Engineer: The target is a DUF7455 domain-containing protein, or possibly one domain of it: MTTAVADRTLTAADRCDRCGAQAYVRVVLETSGGELLFCGHHARAVEATLRPQTSEWHDETSRLHEKAAVPAE

The starting binder is a nanobody of 121 residues: QVQLVESGGGLVQAGGSLRLSCTASGYGIIPLEMAWYRQAPGKERELVAAITLIGRISYADSVKGRFTISRDNTKNTVSLQMDSLKPEDTAVYYCNALVEDLVLGIVEHFWGQGTQVTVSS

Predicted structure:
Amino acid sequence: MTTAVADRTLTAADRCDRCGAQAYVRVVLETSGGELLFCGHHARAVEATLRPQTSEWHDETSRLHEKAAVPAE
Amino acid sequence: QVQLVESGGGLVQAGGSLRLSCTASGYGIIPLEMAWYRQAPGKERELVAAITLIGRISYADSVKGRFTISRDNTKNTVSLQMDSLKPEDTAVYYCNALVEDLVLGIVEHFWGQGTQVTVSS
Repeated sequence: MTTAVADRTLTAADRCDRCGAQAYVRVVLETSGGELLFCGHHARAVEATLRPQTSEWHDETSRLHEKAAVPAE
Repeated sequence: QVQLVESGGGLVQAGGSLRLSCTASGYGIIPLEMAWYRQAPGKERELVAAITLIGRISYADSVKGRFTISRDNTKNTVSLQMDSLKPEDTAVYYCNALVEDLVLGIVEHFWGQGTQVTVSS
């Protein structure tokens, strides 16, 4: 059973499962129902082979052109 | 070439425990997710538990509180600690890994050969 909060925007707390950078893509694996998160780079690297194996592919990489607020010191 | 090697199955009485282990081996690989599935006679294969590279975990409702999945990323080993076993847990248990090949940049699922778990009353 998938209980995703499907309309939730990914935040800085959501980390790429490959490298730990901020995630902009959330996927649900068809085989396990497990969730994987990717940064834009790793999402593009695996998309062609991974996406056909997913039941959900939520891509927010358009937000990569948005700058984060200036970080505290 | 990726290989999954499973161990730890066997016969156990109800209420007992078993620990399954599976190691993914291969050059230049990253197991993005490792999981355990099971298939009982006359039933479809079902997910039991899954764990991602950074430690996010999911369980089937039927095993929550009794089974614990864990992984050791230095060895690419996933383990399933199965406690409070019931006869309905009897099944062939399969290791699965979603593996990224760093050389080719592709991602594929690989399956183990399966290990029998039998829980007698």

How does it sit on the target?

Analyst: The structures and outcomes here are all predictions, with no experiment behind them. Numbering runs sequentially along each chain rather than following an antibody scheme.

The site has a charged side and a hydrophobic patch. Binder R56 in CDR2 forms salt bridges with target D17 and E35, while E100 in CDR3 pairs with target R18. In CDR1, L32 and E33 lie against the target's strands, at L29, L36 and F38. CDR3 residues L98, I106 and V107 cover the target's helical V46, T49 and L50, and framework Y37 and L47 meet the target loop carrying T31 and S32.

Engineer: Does E33->R, in CDR1, make this a weaker binder?

Analyst: No, it is predicted to be a far stronger one. The glutamate rests against target L29 and hydrogen-bonds to S32, whereas the arginine lies along target G34 and L36. Binder T52 gains packing and a hydrogen bond with target D17, although binder Y37, L47 and R56 each give up some contact. A positive side chain plausibly suits the neighborhood of the target's acidic D17 and E35, though R33 shows no salt bridge. This candidate becomes the parent sequence.

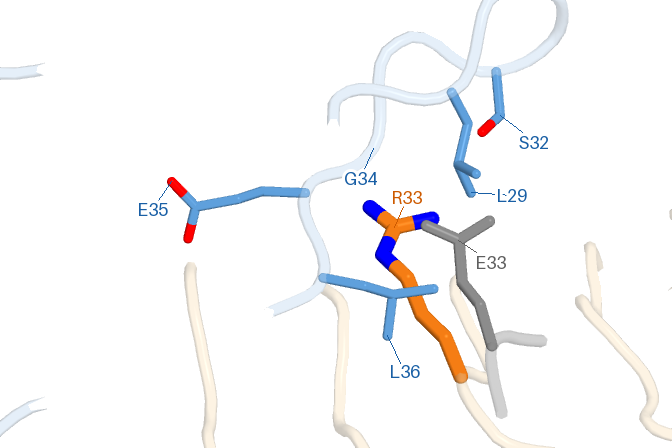
E33->R beside target L29, S32, G34, E35 and L36, with the old side chain gray, the new one orange and target residues blue. In every panel, a dashed line is a polar contact in that particular model; the text counts only contacts that most of the models share.

Engineer: Is binding gained or reduced with L98->F, in CDR3?

Analyst: Neither; predicted binding is about the same. Phenylalanine keeps leucine's contacts with target L29 and L50 and adds L36, while binder V107 and H109 pick up contacts too. The hydrophobic patch seems to accept either side chain, with no reward for the extra bulk. L98 stays.

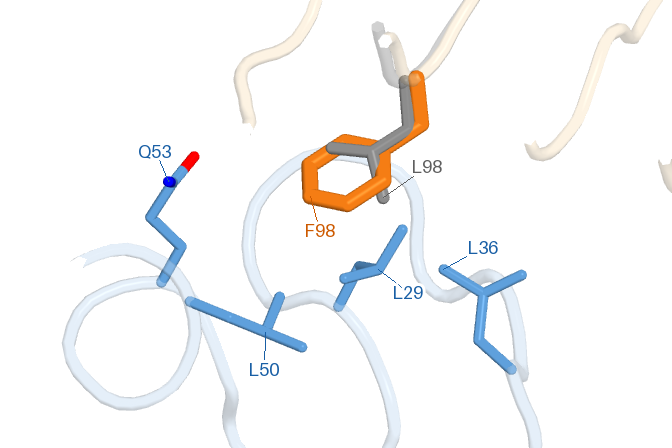
L98->F with target L29, L36, L50 and Q53.

Engineer: True or false: S58->N, in CDR2, would outperform the parent sequence.

Analyst: False, the two are expected to roughly tie. Neither serine nor asparagine makes lasting contact with the target, which probably explains why this polar swap matters so little. S58 is kept.

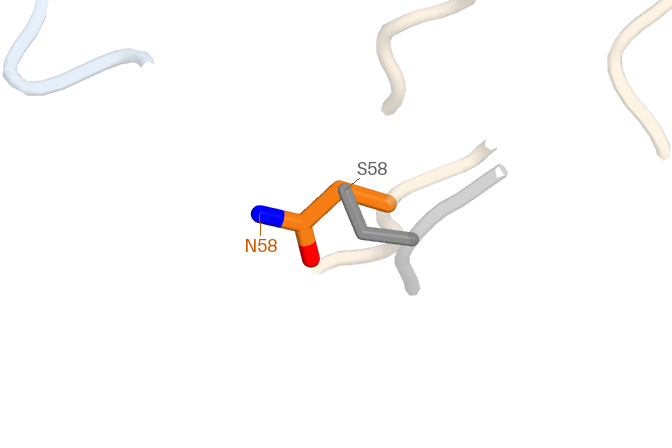
S58->N, with no target residue near enough to be drawn.

Engineer: Does I54->N, also in CDR2, weaken binding?

Analyst: Yes, predicted binding is weaker. Isoleucine lies against both R15 and D17 in a target loop, and asparagine keeps only D17. Even charged residues have carbon-rich stems, and a branched hydrophobic side chain may cover those better than a polar amide. I54 stays.

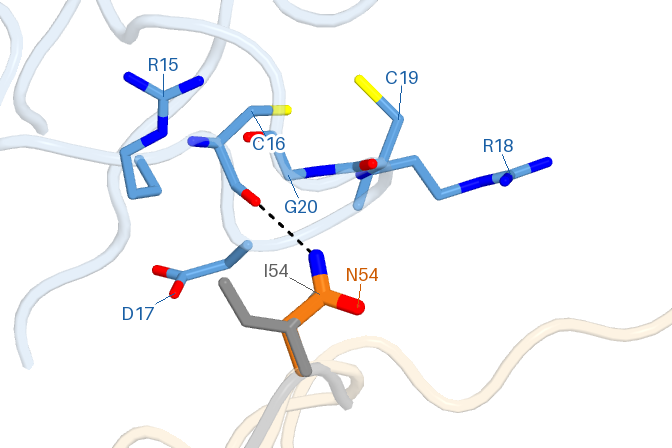
I54->N beside the target loop from R15 to G20.

Engineer: Is binding gained or reduced with R56->I, in CDR2?

Analyst: Greatly reduced, by prediction. Arginine bridges to target D17 and E35 and leans on L37. With isoleucine, the binder cannot be placed reliably, so there are no new contacts to read. A short, neutral side chain cannot form those salt bridges, which is the likely cost. The mutation is dropped.

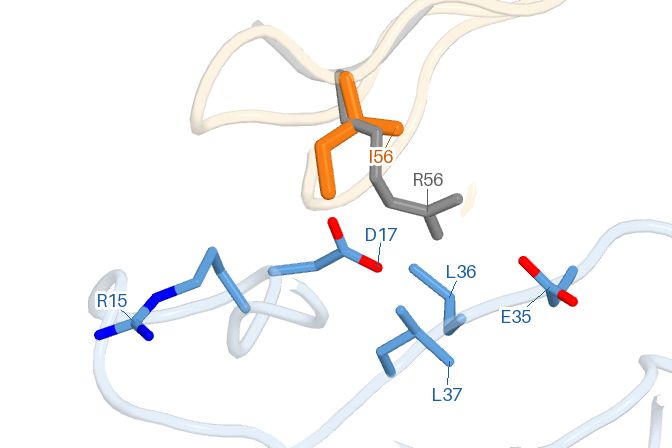
R56->I laid onto the parent sequence's pose, with target R15, D17, E35, L36 and L37.

Engineer: True or false: the I54->Y candidate would bind better than the parent sequence.

Analyst: False, it is predicted to underperform. Tyrosine keeps target D17 and reaches R18 and C19, but lets go of R15. Asparagine also loses R15, so that contact, or isoleucine's compact nonpolar shape, may matter more than touching more of the loop. I54 remains.

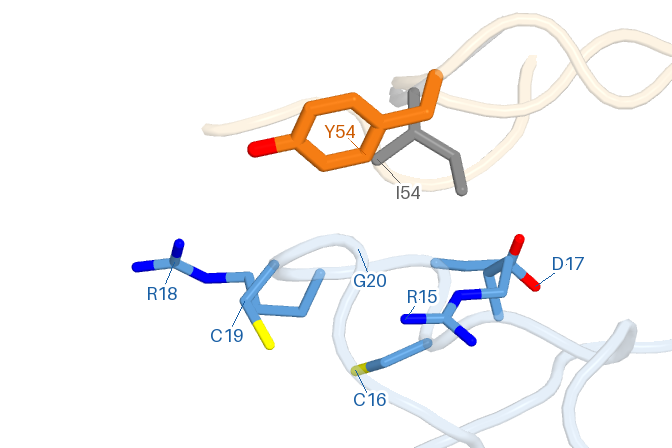
I54->Y with target R15, D17, R18, C19 and their loop neighbors.

Engineer: Does G105->S, in CDR3, make a weaker binder?

Analyst: No, computed binding is essentially unchanged. Glycine and serine both only graze target T49. Elsewhere, binder I30 settles against target R18 and binder Y37 hydrogen-bonds to target S32, without a net benefit. This peripheral position appears to have room for a small side chain, but G105 is kept.

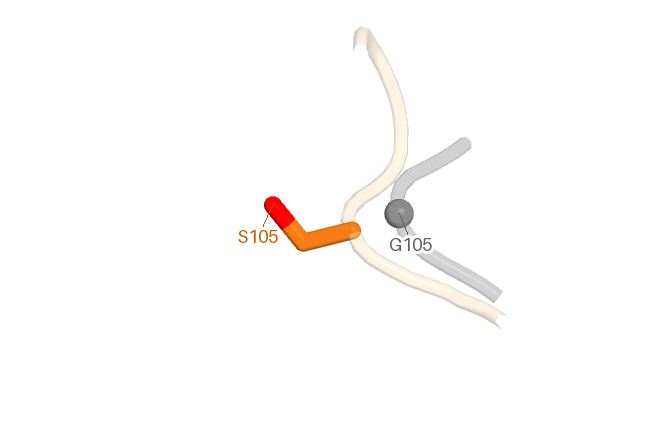
G105->S, with no target residue close enough to appear.

Engineer: Is binding gained or reduced with N96->H, at the base of CDR3?

Analyst: Neither; the prediction hardly moves. Histidine sits against target S32, which asparagine only brushes. Hydrogen bonds also appear from binder Y37 to target S32 and from binder H109 to target Q53. Such bonds may do little more than replace those made with water. N96 stays.

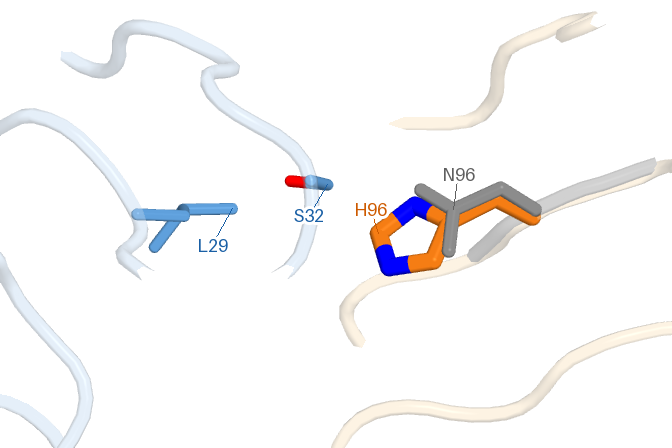
N96->H with target L29 and S32.

Engineer: True or false: I30->F, in CDR1, would outperform the parent sequence.

Analyst: False, it is predicted to bind far worse. In the parent sequence, isoleucine only skims target R18, and phenylalanine finds no consistent contact. So small a difference doesn't explain so large a loss. The ring might disturb the shape of CDR1, but that is conjecture. I30 is retained.

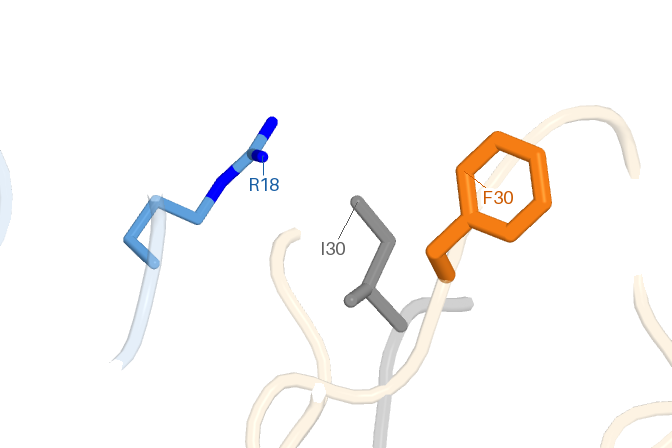
I30->F with target R18.

Engineer: Does L32->Q, in the same loop, weaken binding?

Analyst: Yes, modelled binding is much weaker. Leucine presses against target R18, while glutamine makes only glancing contact with target D17, R18, L36 and F38. A polar amide is probably a poor match for the arginine's stem and the hydrophobic residues beside it. L32 stays.

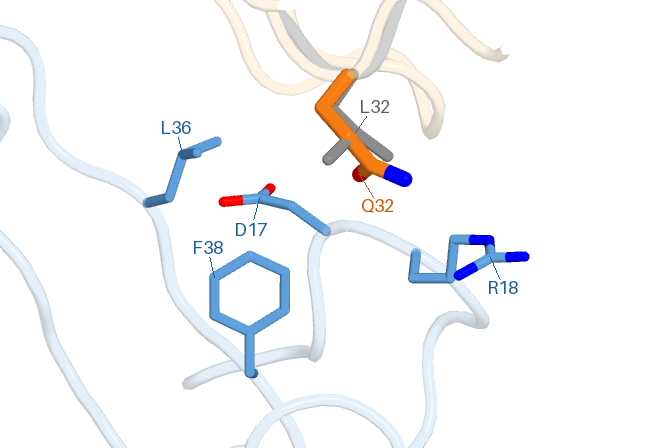
L32->Q with target D17, R18, L36 and F38.

Engineer: Is binding gained or reduced with R56->Y?

Analyst: Reduced, and the predicted loss is large. No dependable binding arrangement emerges for this candidate. Tyrosine offers length and a hydroxyl for hydrogen bonding, but these apparently cannot stand in for arginine's charge at target D17 and E35. R56 remains.

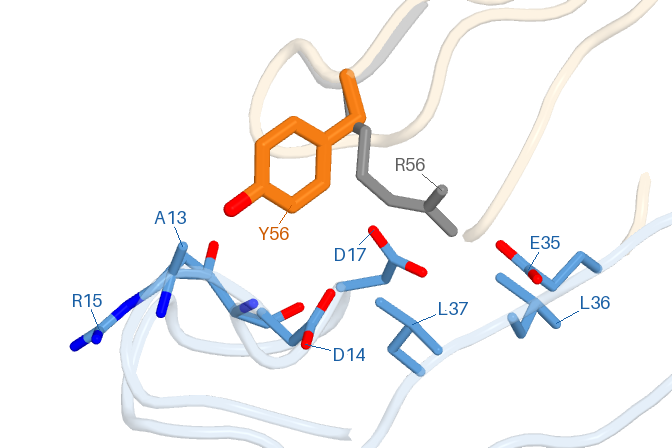
R56->Y laid onto the parent sequence's pose, with target residues including R15, D17, E35 and L37.

Engineer: True or false: R56->W would outperform the parent sequence.

Analyst: False, it is expected to fall far short, and its position on the target is uncertain too. Tryptophan has a broad surface and a hydrogen-bond donor, yet no charge. Isoleucine, tyrosine and tryptophan differ in shape and all fare badly, which points to the salt bridges as the shared loss. R56 is kept.

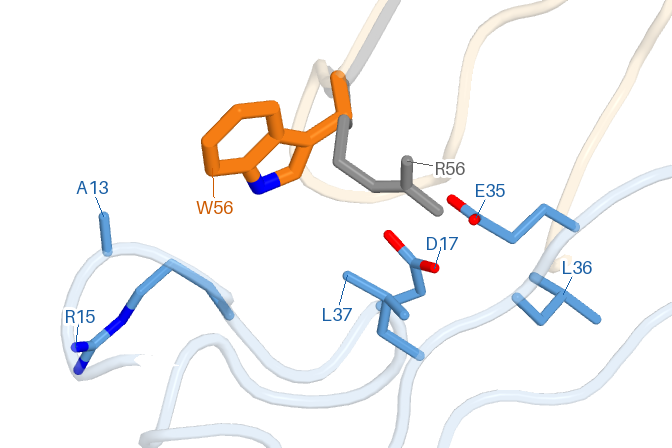
R56->W laid onto the parent sequence's pose, with target A13, R15, D17, E35, L36 and L37.

Engineer: Does L32->F make a weaker binder?

Analyst: Yes, far weaker in the prediction. Phenylalanine keeps target R18 and adds L36 and F38, but binder L53 loses target R18 and binder L98 loses target L29. The larger ring may win its own contacts by displacing the other loops, so being hydrophobic seems insufficient here. The mutation is set aside.

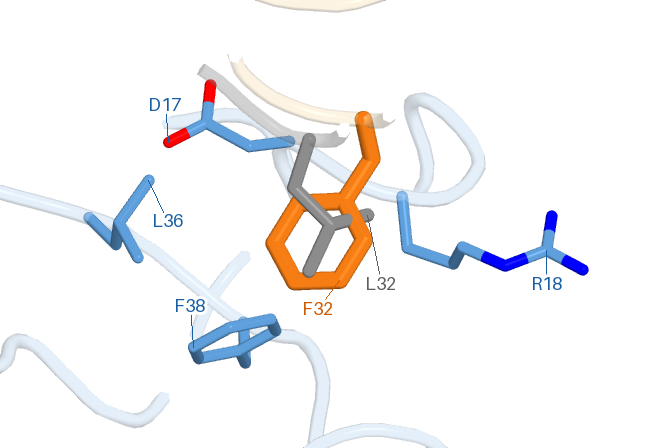
L32->F with target D17, R18, L36 and F38.

Engineer: Is binding gained or reduced with L32->D?

Analyst: Predicted binding is sharply reduced. Aspartate could in principle pair with target R18, leucine's partner, but the candidate has no trustworthy placement on the target. Taken with glutamine and phenylalanine, this suggests that the position needs both leucine's nonpolar character and its size. L32 remains.

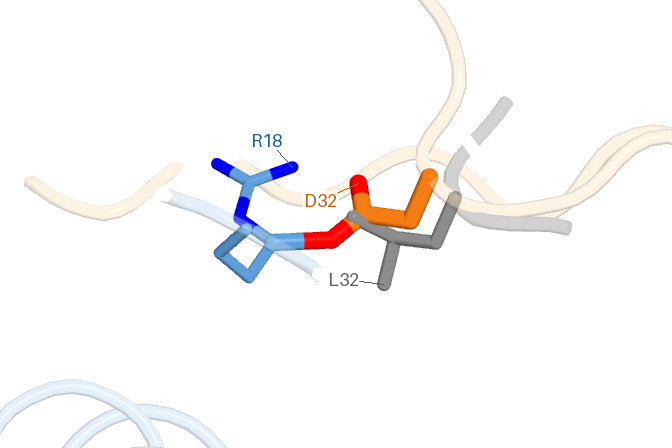
L32->D with target R18.

Engineer: True or false: H109->D, in CDR3, would outperform the parent sequence.

Analyst: True, it is predicted to bind better. Histidine rests on target L29, whereas aspartate only brushes target L29, T31, S32 and Q53. These contacts don't account for the gain, though a smaller side chain might let the surrounding surface settle more easily. The parent sequence now carries E33->R + H109->D.

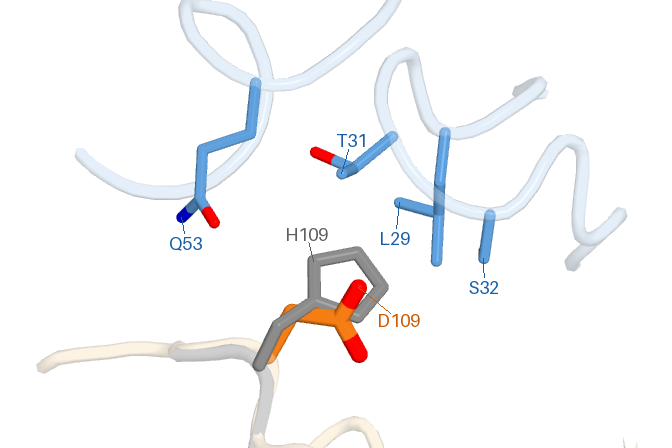
H109->D with target L29, T31, S32 and Q53.

Engineer: Does E100->D, in CDR3, weaken that new parent sequence?

Analyst: No, predicted binding is about level. Glutamate forms a salt bridge with target R18, which the shorter aspartate scarcely reaches. Either that bridge contributes little, or a nearby negative charge is enough. E100 stays.

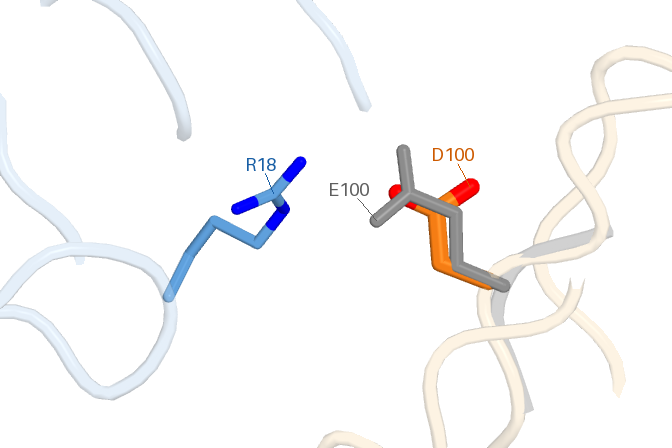
E100->D with target R18.

Engineer: Is binding gained or reduced with V107->F, also in CDR3?

Analyst: Reduced, according to the prediction. Both side chains cover target V46 and L50, but valine's backbone hydrogen-bonds to target T49 and Q53, and phenylalanine keeps only the bond to Q53. Binder L32 and D109 gain contacts, while binder L53, L98 and I106 lose their packing against target R18, L50 and T49, respectively. The ring probably crowds CDR3 against the target helix. V107 is retained.

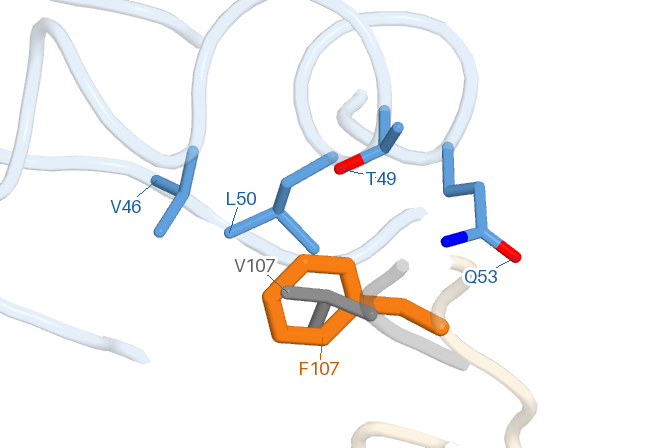
V107->F with target V46, T49, L50 and Q53.

Engineer: True or false: R33->K, in CDR1, would outperform the parent sequence.

Analyst: False, its computed binding is far poorer. Arginine lies firmly along target G34 and L36, while lysine only grazes those and target L29, S32 and E35. Both are positive, so charge alone cannot explain arginine's advantage. Its longer reach and flat guanidinium group may provide a fit that neither lysine nor glutamate can. R33 stays.

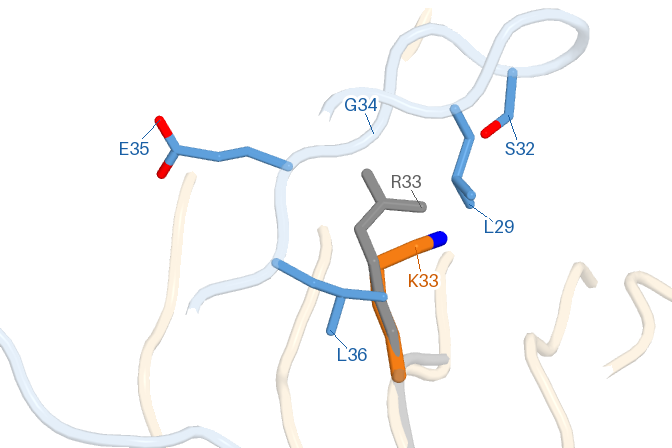
R33->K with target L29, S32, G34, E35 and L36.

Engineer: Which design comes out best overall?

Analyst: The one with E33->R + H109->D, which has a confidently modelled interface and is predicted to bind far better than the start: QVQLVESGGGLVQAGGSLRLSCTASGYGIIPLRMAWYRQAPGKERELVAAITLIGRISYADSVKGRFTISRDNTKNTVSLQMDSLKPEDTAVYYCNALVEDLVLGIVEDFWGQGTQVTVSS

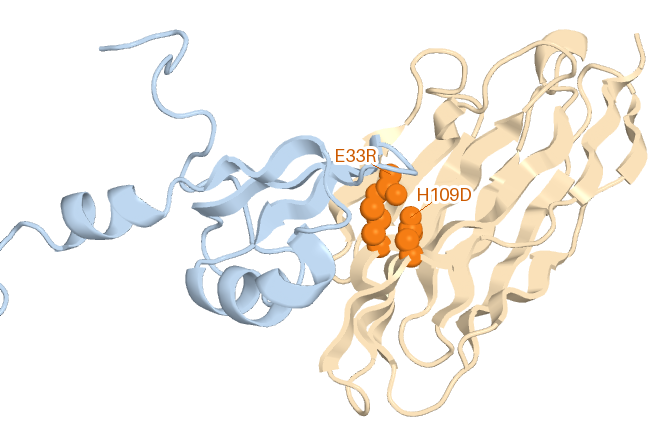
The whole final complex, with the target pale blue, the binder pale orange and the side chains from E33->R + H109->D as orange spheres.

Engineer: What does this target want from a binder?

Analyst: The predictions favor arginine at binder position 56, to bridge target D17 and E35, and at 33, to lie along target G34 and L36. Around them, they favor modestly sized aliphatic side chains: binder L32 against target R18 and F38, binder I54 against target R15 and D17, and binder V107 against target V46 and L50, with its backbone bonded to target T49 and Q53. Binder I30 is also worth keeping, though the reason is unclear.

There is more freedom at binder position 98, which takes leucine or phenylalanine, and at 100, which takes either acid. The swaps at 58, 96 and 105 make little difference, while 109 does better with aspartate than histidine.

The predictions argue against aromatic rings at binder positions 30, 32, 54 and 107, polar replacements at 32 and 54, uncharged ones at 56, and lysine or glutamate at 33. On this surface, they favor a well-fitting side chain over one that simply touches more of the target.